# Design review: a minibinder for a Mycobacterium ostraviense dehydrogenase

The binder covers a largely helical surface of a dehydrogenase from Mycobacterium ostraviense, where nonpolar side chains are bordered by acidic and basic ones. All structures and outcomes here come from computation, and none has been measured experimentally.

Target sequence: MLPRRCHSKLPSSRLCKIKPGSEVSAKAGEAHVTAATMHGLAYADLLAAIRFIAPYSGYPAAADALARLQQVAAETGMDTSDLDELPVPGVVDAVLGRLDSTDEWTTEFVDRQLSWAWSEDRLSMRERAIMALTSDVALRALDESFRRHVEIALDAGLGKDGVRDVVRFCAEHGIARVAAALRTLDNVLSA

Starting binder, 86 residues: RRRRRRFRIRSPEDAEMLVEAIKSAFSQMDEEGILDEDEADARARRMVKFFSEDDSDSFRALLFYFLFFAPEAFPKLVVVLLKKSS

The two are predicted to dock like this:
Amino acid sequence: MLPRRCHSKLPSSRLCKIKPGSEVSAKAGEAHVTAATMHGLAYADLLAAIRFIAPYSGYPAAADALARLQQVAAETGMDTSDLDELPVPGVVDAVLGRLDSTDEWTTEFVDRQLSWAWSEDRLSMRERAIMALTSDVALRALDESFRRHVEIALDAGLGKDGVRDVVRFCAEHGIARVAAALRTLDNVLSA
Amino acid sequence: RRRRRRFRIRSPEDAEMLVEAIKSAFSQMDEEGILDEDEADARARRMVKFFSEDDSDSFRALLFYFLFFAPEAFPKLVVVLLKKSS
Repeated sequence: MLPRRCHSKLPSSRLCKIKPGSEVSAKAGEAHVTAATMHGLAYADLLAAIRFIAPYSGYPAAADALARLQQVAAETGMDTSDLDELPVPGVVDAVLGRLDSTDEWTTEFVDRQLSWAWSEDRLSMRERAIMALTSDVALRALDESFRRHVEIALDAGLGKDGVRDVVRFCAEHGIARVAAALRTLDNVLSA
Repeated sequence: RRRRRRFRIRSPEDAEMLVEAIKSAFSQMDEEGILDEDEADARARRMVKFFSEDDSDSFRALLFYFLFFAPEAFPKLVVVLLKKSS
């Protein structure tokens, strides 16, 4: 997908900050970590998560996450051979956010990227909604797209208190960011 | 029909180990050093409880969150969880 990685540091949220695995490298000398896959978590699930969030986080951050995943898989002996076929793009179950743009080419390009991402049916709709919400808060993307992600989360059964908890869990990115997200969320939930 | 594997915390001991790993992640994300220890503990416990009580797909979203927003903590969390597998 991304043939080359820029070596520049990427913006905040720590998505693209990679230290050379100093703590993980120290544990690599303990090559006796069991090879057992965690119950209910496969390498393909993590790949699907990376593909889903890439349009939101940016592809350089997704490439860094992939590199980190590959390091963890090698060190823990995670089975990397059982991969799904790529999903076939289809009708998105959720309303994609529209760009407020007069440029039709850009609008169509974004719609295609989001249609592919939201077709990651290895992830449940609830999982996709949670990931989209956390990305929205972390990146301060609290516009119409955020409103639609809240609606998707509610339709997937998360509940109003659950959505509030997801936003609160992002508090480590900054109190002002979470406070803004909670104000926007209250407006969405009261409408 | 696709079968989805579901991740779940299998014991109270696993939950406590996960709480401590999450608190470590919060400490790494708290650049200003203003996070109170009691507040970090409360947040970590709420996160573990929230995702544990929803035994569907929501717990995996916890790990996905740390993959993107606390990448230094993600391998530690995976190793902690693997240590409890028999």

At the start, the binder's third helix lays F64, L67, F68 and F69 across nonpolar target residues including L46, I50, M131 and A138. Its second helix surrounds target F169, and its fourth reaches target V72. Each candidate is built on the incumbent, the best design so far, and compared with it.

## 1. E to Y at position 72

Replacing E with Y at position 72 makes predicted binding weaker. The glutamate, in the binder's fourth helix, lies against target K19, while the tyrosine candidate cannot be placed on the target with confidence. Losing an acid near a lysine may matter, but that explanation is tentative without a reliable structure. E72 stays.

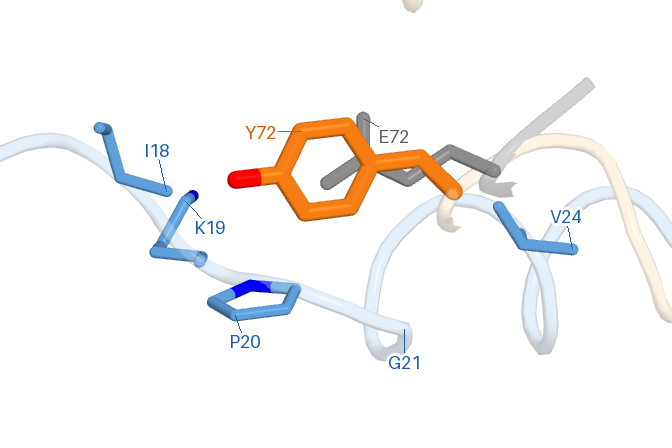
E to Y at binder position 72 with target I18, K19, P20, G21 and V24, showing the old side chain in gray, the new one in orange and target residues in blue. Throughout, dashed lines are the polar contacts of just the one model drawn; the description keeps to bonds found in a majority of the models.

## 2. L to F at position 63

With L to F at position 63, predicted binding is essentially unchanged. Both side chains meet target L41 from the third helix, so the larger ring finds no new partner. Elsewhere, binder F7 leaves target G40 and binder P75 leaves target V24. The incumbent stands.

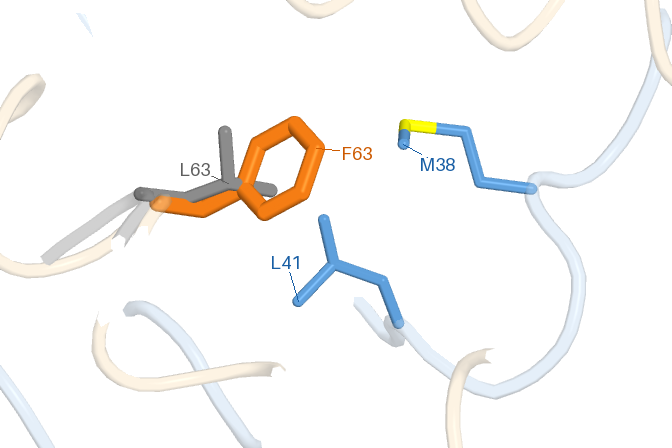
L to F at binder position 63, with target M38 and L41.

## 3. E to F at position 31

The predicted effect of E to F at position 31 is neutral. Neither residue holds a lasting contact with the target from this loop, so the ring seems to have nothing to bury itself against. Binder Y65 gains target C170, binder L81 gains target L41, and binder F7 loses target G40. The mutation is not kept.

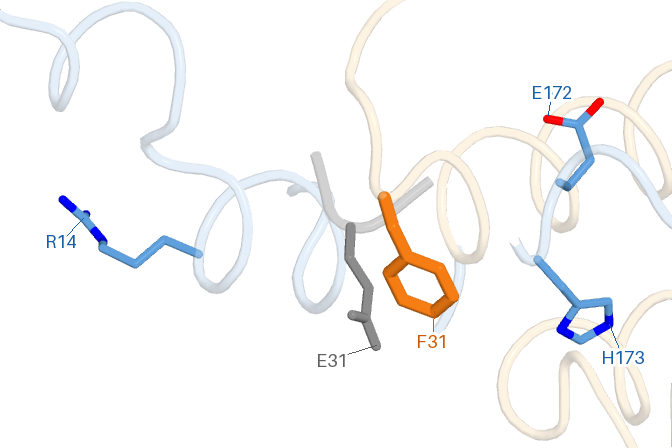
E to F at binder position 31, with target R14, E172 and H173.

## 4. S to V at position 85

Changing S to V at position 85 leaves predicted binding about level. At the end of the fourth helix, serine grazes target T34; with the binder repositioned, valine only brushes target M38. Such a glancing contact probably buries little of the added nonpolar surface. Serine remains.

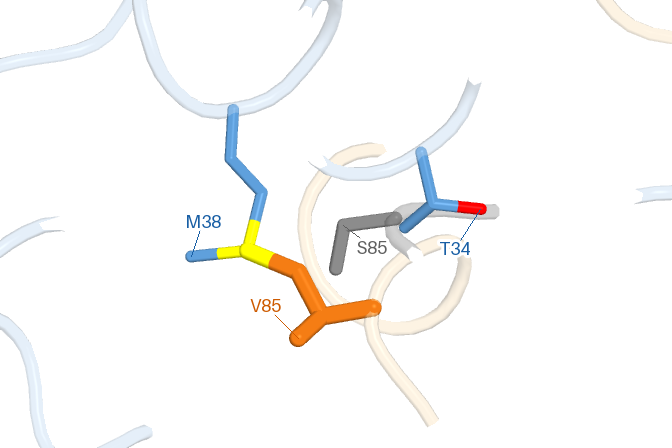
S to V at binder position 85, with target T34 and M38 and the old binder laid onto the new pose.

## 5. S to I at position 85

S to I at position 85 also makes no clear difference to predicted binding. Isoleucine goes beyond serine's light touch on target T34 and rests against target A36 and H39. However, the binder moves, with mixed changes elsewhere: its F50 loses target V166 and its F51 loses target F169. Gains and losses may cancel, and the incumbent is retained.

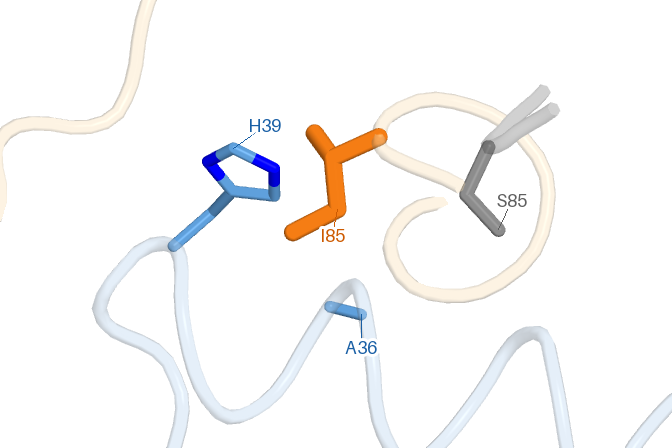
S to I at binder position 85, with target A36 and H39 and the old binder laid onto the new pose.

## 6. K to I at position 84

The candidate with K to I at position 84 is expected to be a stronger binder. Neither side chain consistently reaches the target from the fourth helix. The binder settles differently, bringing its L35 against target E172, while its R5 and F7 leave target G40 and its P75 leaves target V24. The benefit appears indirect, and these contacts do not establish its cause. This candidate becomes the incumbent.

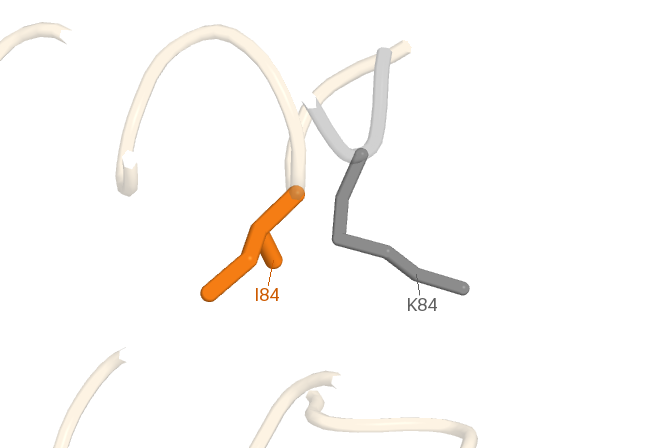
K to I at binder position 84, with no target residue close enough to be drawn.

## 7. R to S at position 5

Predicted binding holds steady with R to S at position 5. In the incumbent, this arginine in the N-terminal loop has no persistent partner, and serine merely skims target T37, G40 and A42. The binder shifts and its F74 loses target V72. The arginine's charge seems dispensable, but the mutation is not adopted.

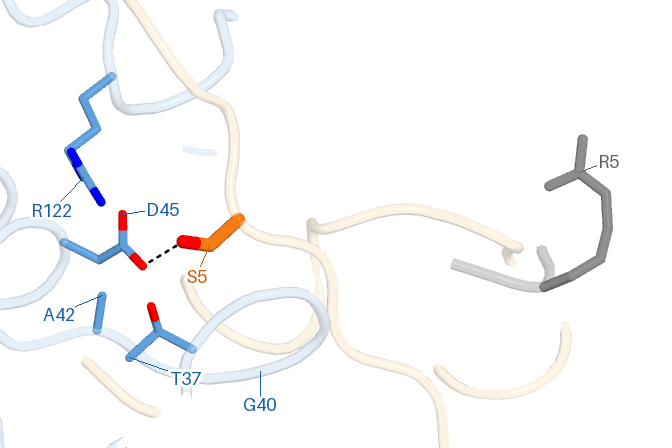
R to S at binder position 5, with target T37, G40, A42, D45 and R122 and the old binder laid onto the new pose.

## 8. F to I at position 68

F to I at position 68 has no appreciable predicted effect. In the current pose, the third-helix phenylalanine only grazes target I53 and S57, whereas isoleucine sits firmly against target I53. The loss of a hydrogen bond between binder D57 and target S124 may offset that closer fit. The incumbent is unchanged.

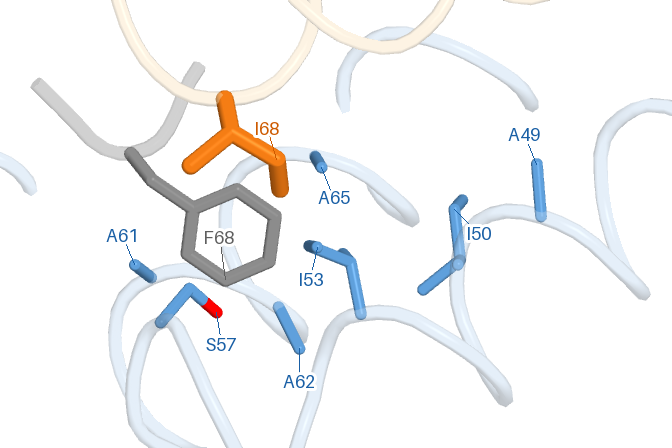
F to I at binder position 68, with target A49, I50, I53, S57, A61, A62 and A65.

## 9. L to F at position 63 and F to I at position 68

Combining L to F at position 63 with F to I at position 68 gives stronger predicted binding. Binder F63 keeps the leucine's contact with target L41, and binder I68 engages target I50 and I53, where phenylalanine made only glancing contact. Nearby, binder R60 gains target L41 and binder L67 gains target L46.

Each mutation was neutral alone, although position 63 was tested before I84 was present. Together they may seat the third helix more snugly on the nonpolar surface, so the credit belongs to the pair. Both enter the incumbent.

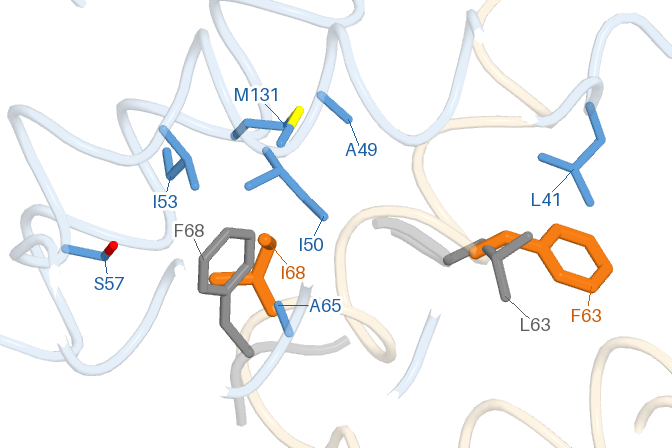
L to F at binder position 63 and F to I at position 68, with target L41, A49, I50, I53, S57, A65 and M131.

## 10. I to A at position 68

With I to A at position 68, predicted binding is much weaker. Alanine still touches target I53 but loses target I50. Binder R46 also loses its salt bridge to target D165, and new contacts from binder R5 and L82 do not compensate. Since phenylalanine and isoleucine are both tolerated, this site probably needs more nonpolar bulk than a methyl group supplies. I68 stays.

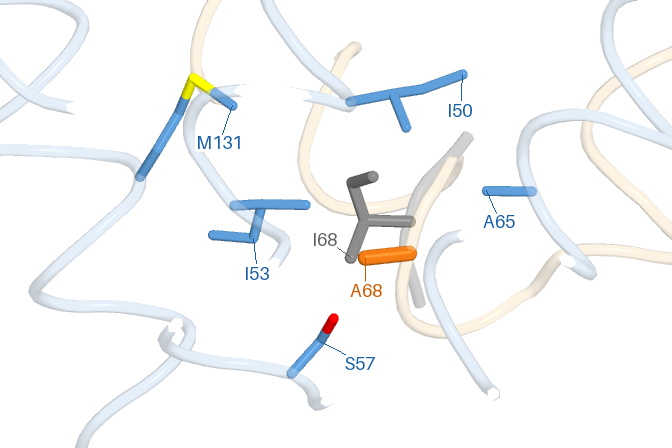
I to A at binder position 68, with target I50, I53, S57, A65 and M131.

## 11. F to Y at position 74

F to Y at position 74 has a large negative predicted effect. Phenylalanine spans target L46 and V72 from the fourth helix, while tyrosine retains only L46. The added hydroxyl makes no hydrogen bond to the target, and shedding its water in nonpolar surroundings is likely costly. A distant salt bridge between binder R1 and target D84 also disappears. The incumbent keeps F74.

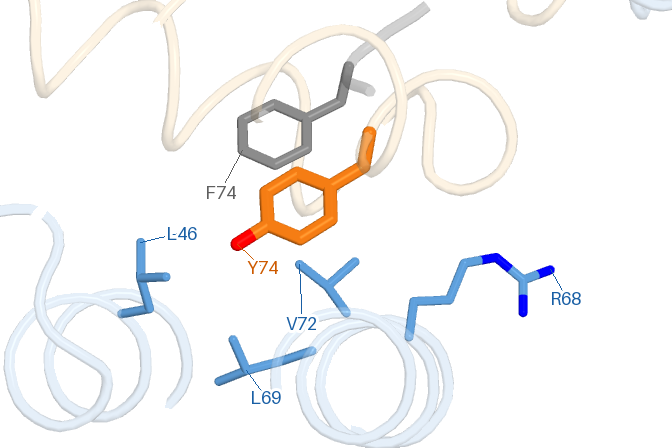
F to Y at binder position 74, with target L46, R68, L69 and V72.

## 12. S to P at position 56

S to P at position 56 yields what is expected to be a much stronger binder. Serine lightly touches target R126 from the loop between the second and third helices, and proline has no regular target partner. Binder D55 now meets target R126 while binder S58 leaves it, and binder F51 loses target I130. Farther away, binder L35 gains target I175 and binder R43 gains target A171.

Proline restricts backbone motion, so it may hold the loop in a shape that positions its neighbours well. This candidate takes over as the incumbent.

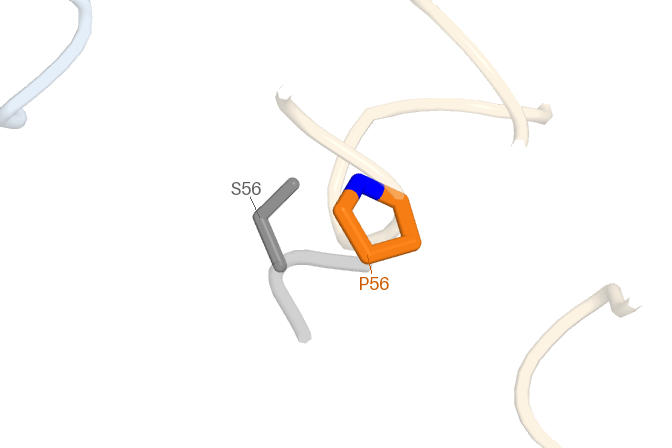
S to P at binder position 56, with the old binder laid onto the new pose and no target residue close enough to be drawn.

## 13. R to H at position 46 and M to Y at position 47

Predicted binding becomes far weaker with R to H at position 46 and M to Y at position 47. In the second helix, arginine forms a salt bridge with target D165, and both original residues lie against target F169. Histidine, usually uncharged, trades the salt bridge for a hydrogen bond. Tyrosine keeps the F169 contact and hydrogen-bonds to the backbone of target D165 and F169.

Meanwhile, binder L35 and R43 lose target I175 and A171, respectively. The new hydrogen bonds may not repay the lost charge pairing and packing, though neither mutation can be blamed individually. Both are dropped.

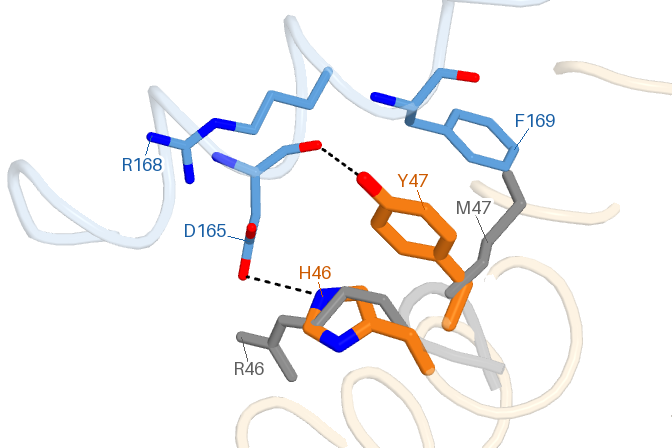
R to H at binder position 46 and M to Y at position 47, with target D165, R168 and F169.

## 14. R to S at position 5 and L to K at position 82

Pairing R to S at position 5 with L to K at position 82 leaves predicted binding about the same. Binder R5 now touches target H39 and shares a backbone hydrogen bond with target M38; serine keeps neither contact. In the fourth helix, leucine's contact with target H32 gives way to a hydrogen bond from lysine to the backbone of target T76. These peripheral contacts appear exchangeable, and neither mutation is carried forward.

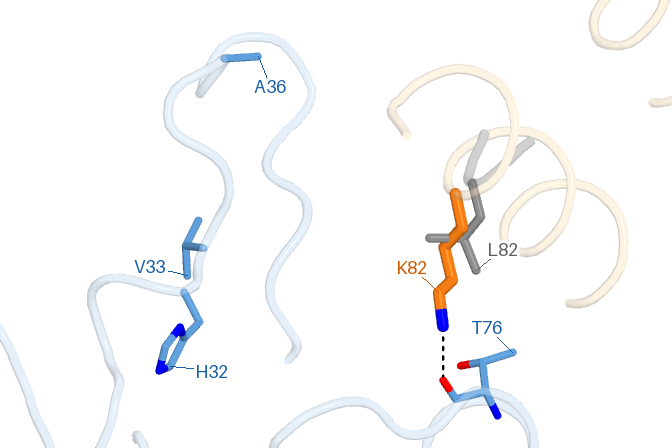
L to K at binder position 82, with target H32, V33, A36 and T76.

## 15. F to Y at position 26

The predicted effect of F to Y at position 26 is negative. Either ring lies against target E172 from the first helix, but the hydroxyl adds no hydrogen bond to the target, and binder L35 loses target I175. The extra group may disturb packing at this edge of the interface. F26 is retained.

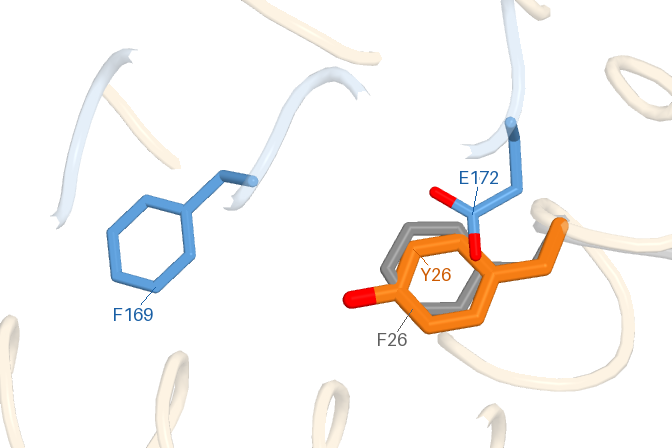
F to Y at binder position 26, with target F169 and E172.

## The final design

The best design carries S to P at position 56, L to F at position 63, F to I at position 68 and K to I at position 84. Its predicted binding is far stronger than that of the start, and its interface is modelled with confidence.

Final binder: RRRRRRFRIRSPEDAEMLVEAIKSAFSQMDEEGILDEDEADARARRMVKFFSEDDPDSFRALFFYFLIFAPEAFPKLVVVLLKISS

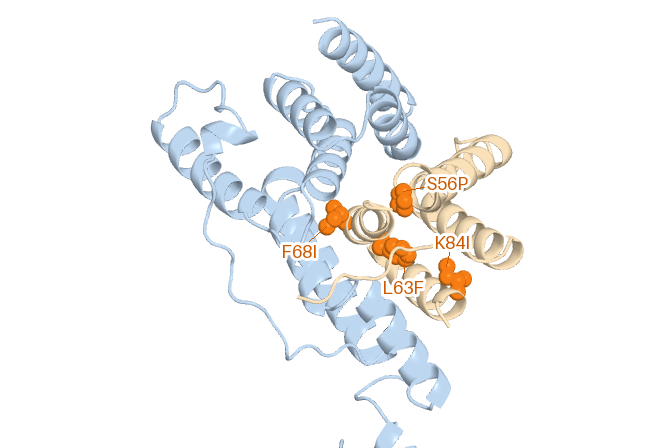
The final complex, with the target in pale blue, the binder in pale orange and side chains that differ from the start as orange spheres.

## What this target wants from a binder

The predictions favor a well-filled nonpolar centre. Binder F63 covers target L41, binder F64 and L67 meet target L46, and binder I68 fits against target I50, I53 and M131. Binder Y65 and F69 extend the patch over target T134, while binder F74 spans target L46 and V72. Binder M47, F50 and F51 enclose target F169. Several of these positions were never varied, so their importance is inferred from structure.

Around that centre, the models favor complementary charges: binder R43 with target E172, binder R46 with target D165, binder D55 and D57 with target R126, binder R60 with target D45 and E127, and binder E72 with target R68. They also favor proline at binder position 56 and isoleucine at 84, although neither consistently touches the target.

On the binder, the predictions argue against alanine at 68, tyrosine at 26, 72 or 74, and histidine at 46 combined with tyrosine at 47. The substitutions tried at 5, 31, 82 and 85 offer no computed advantage.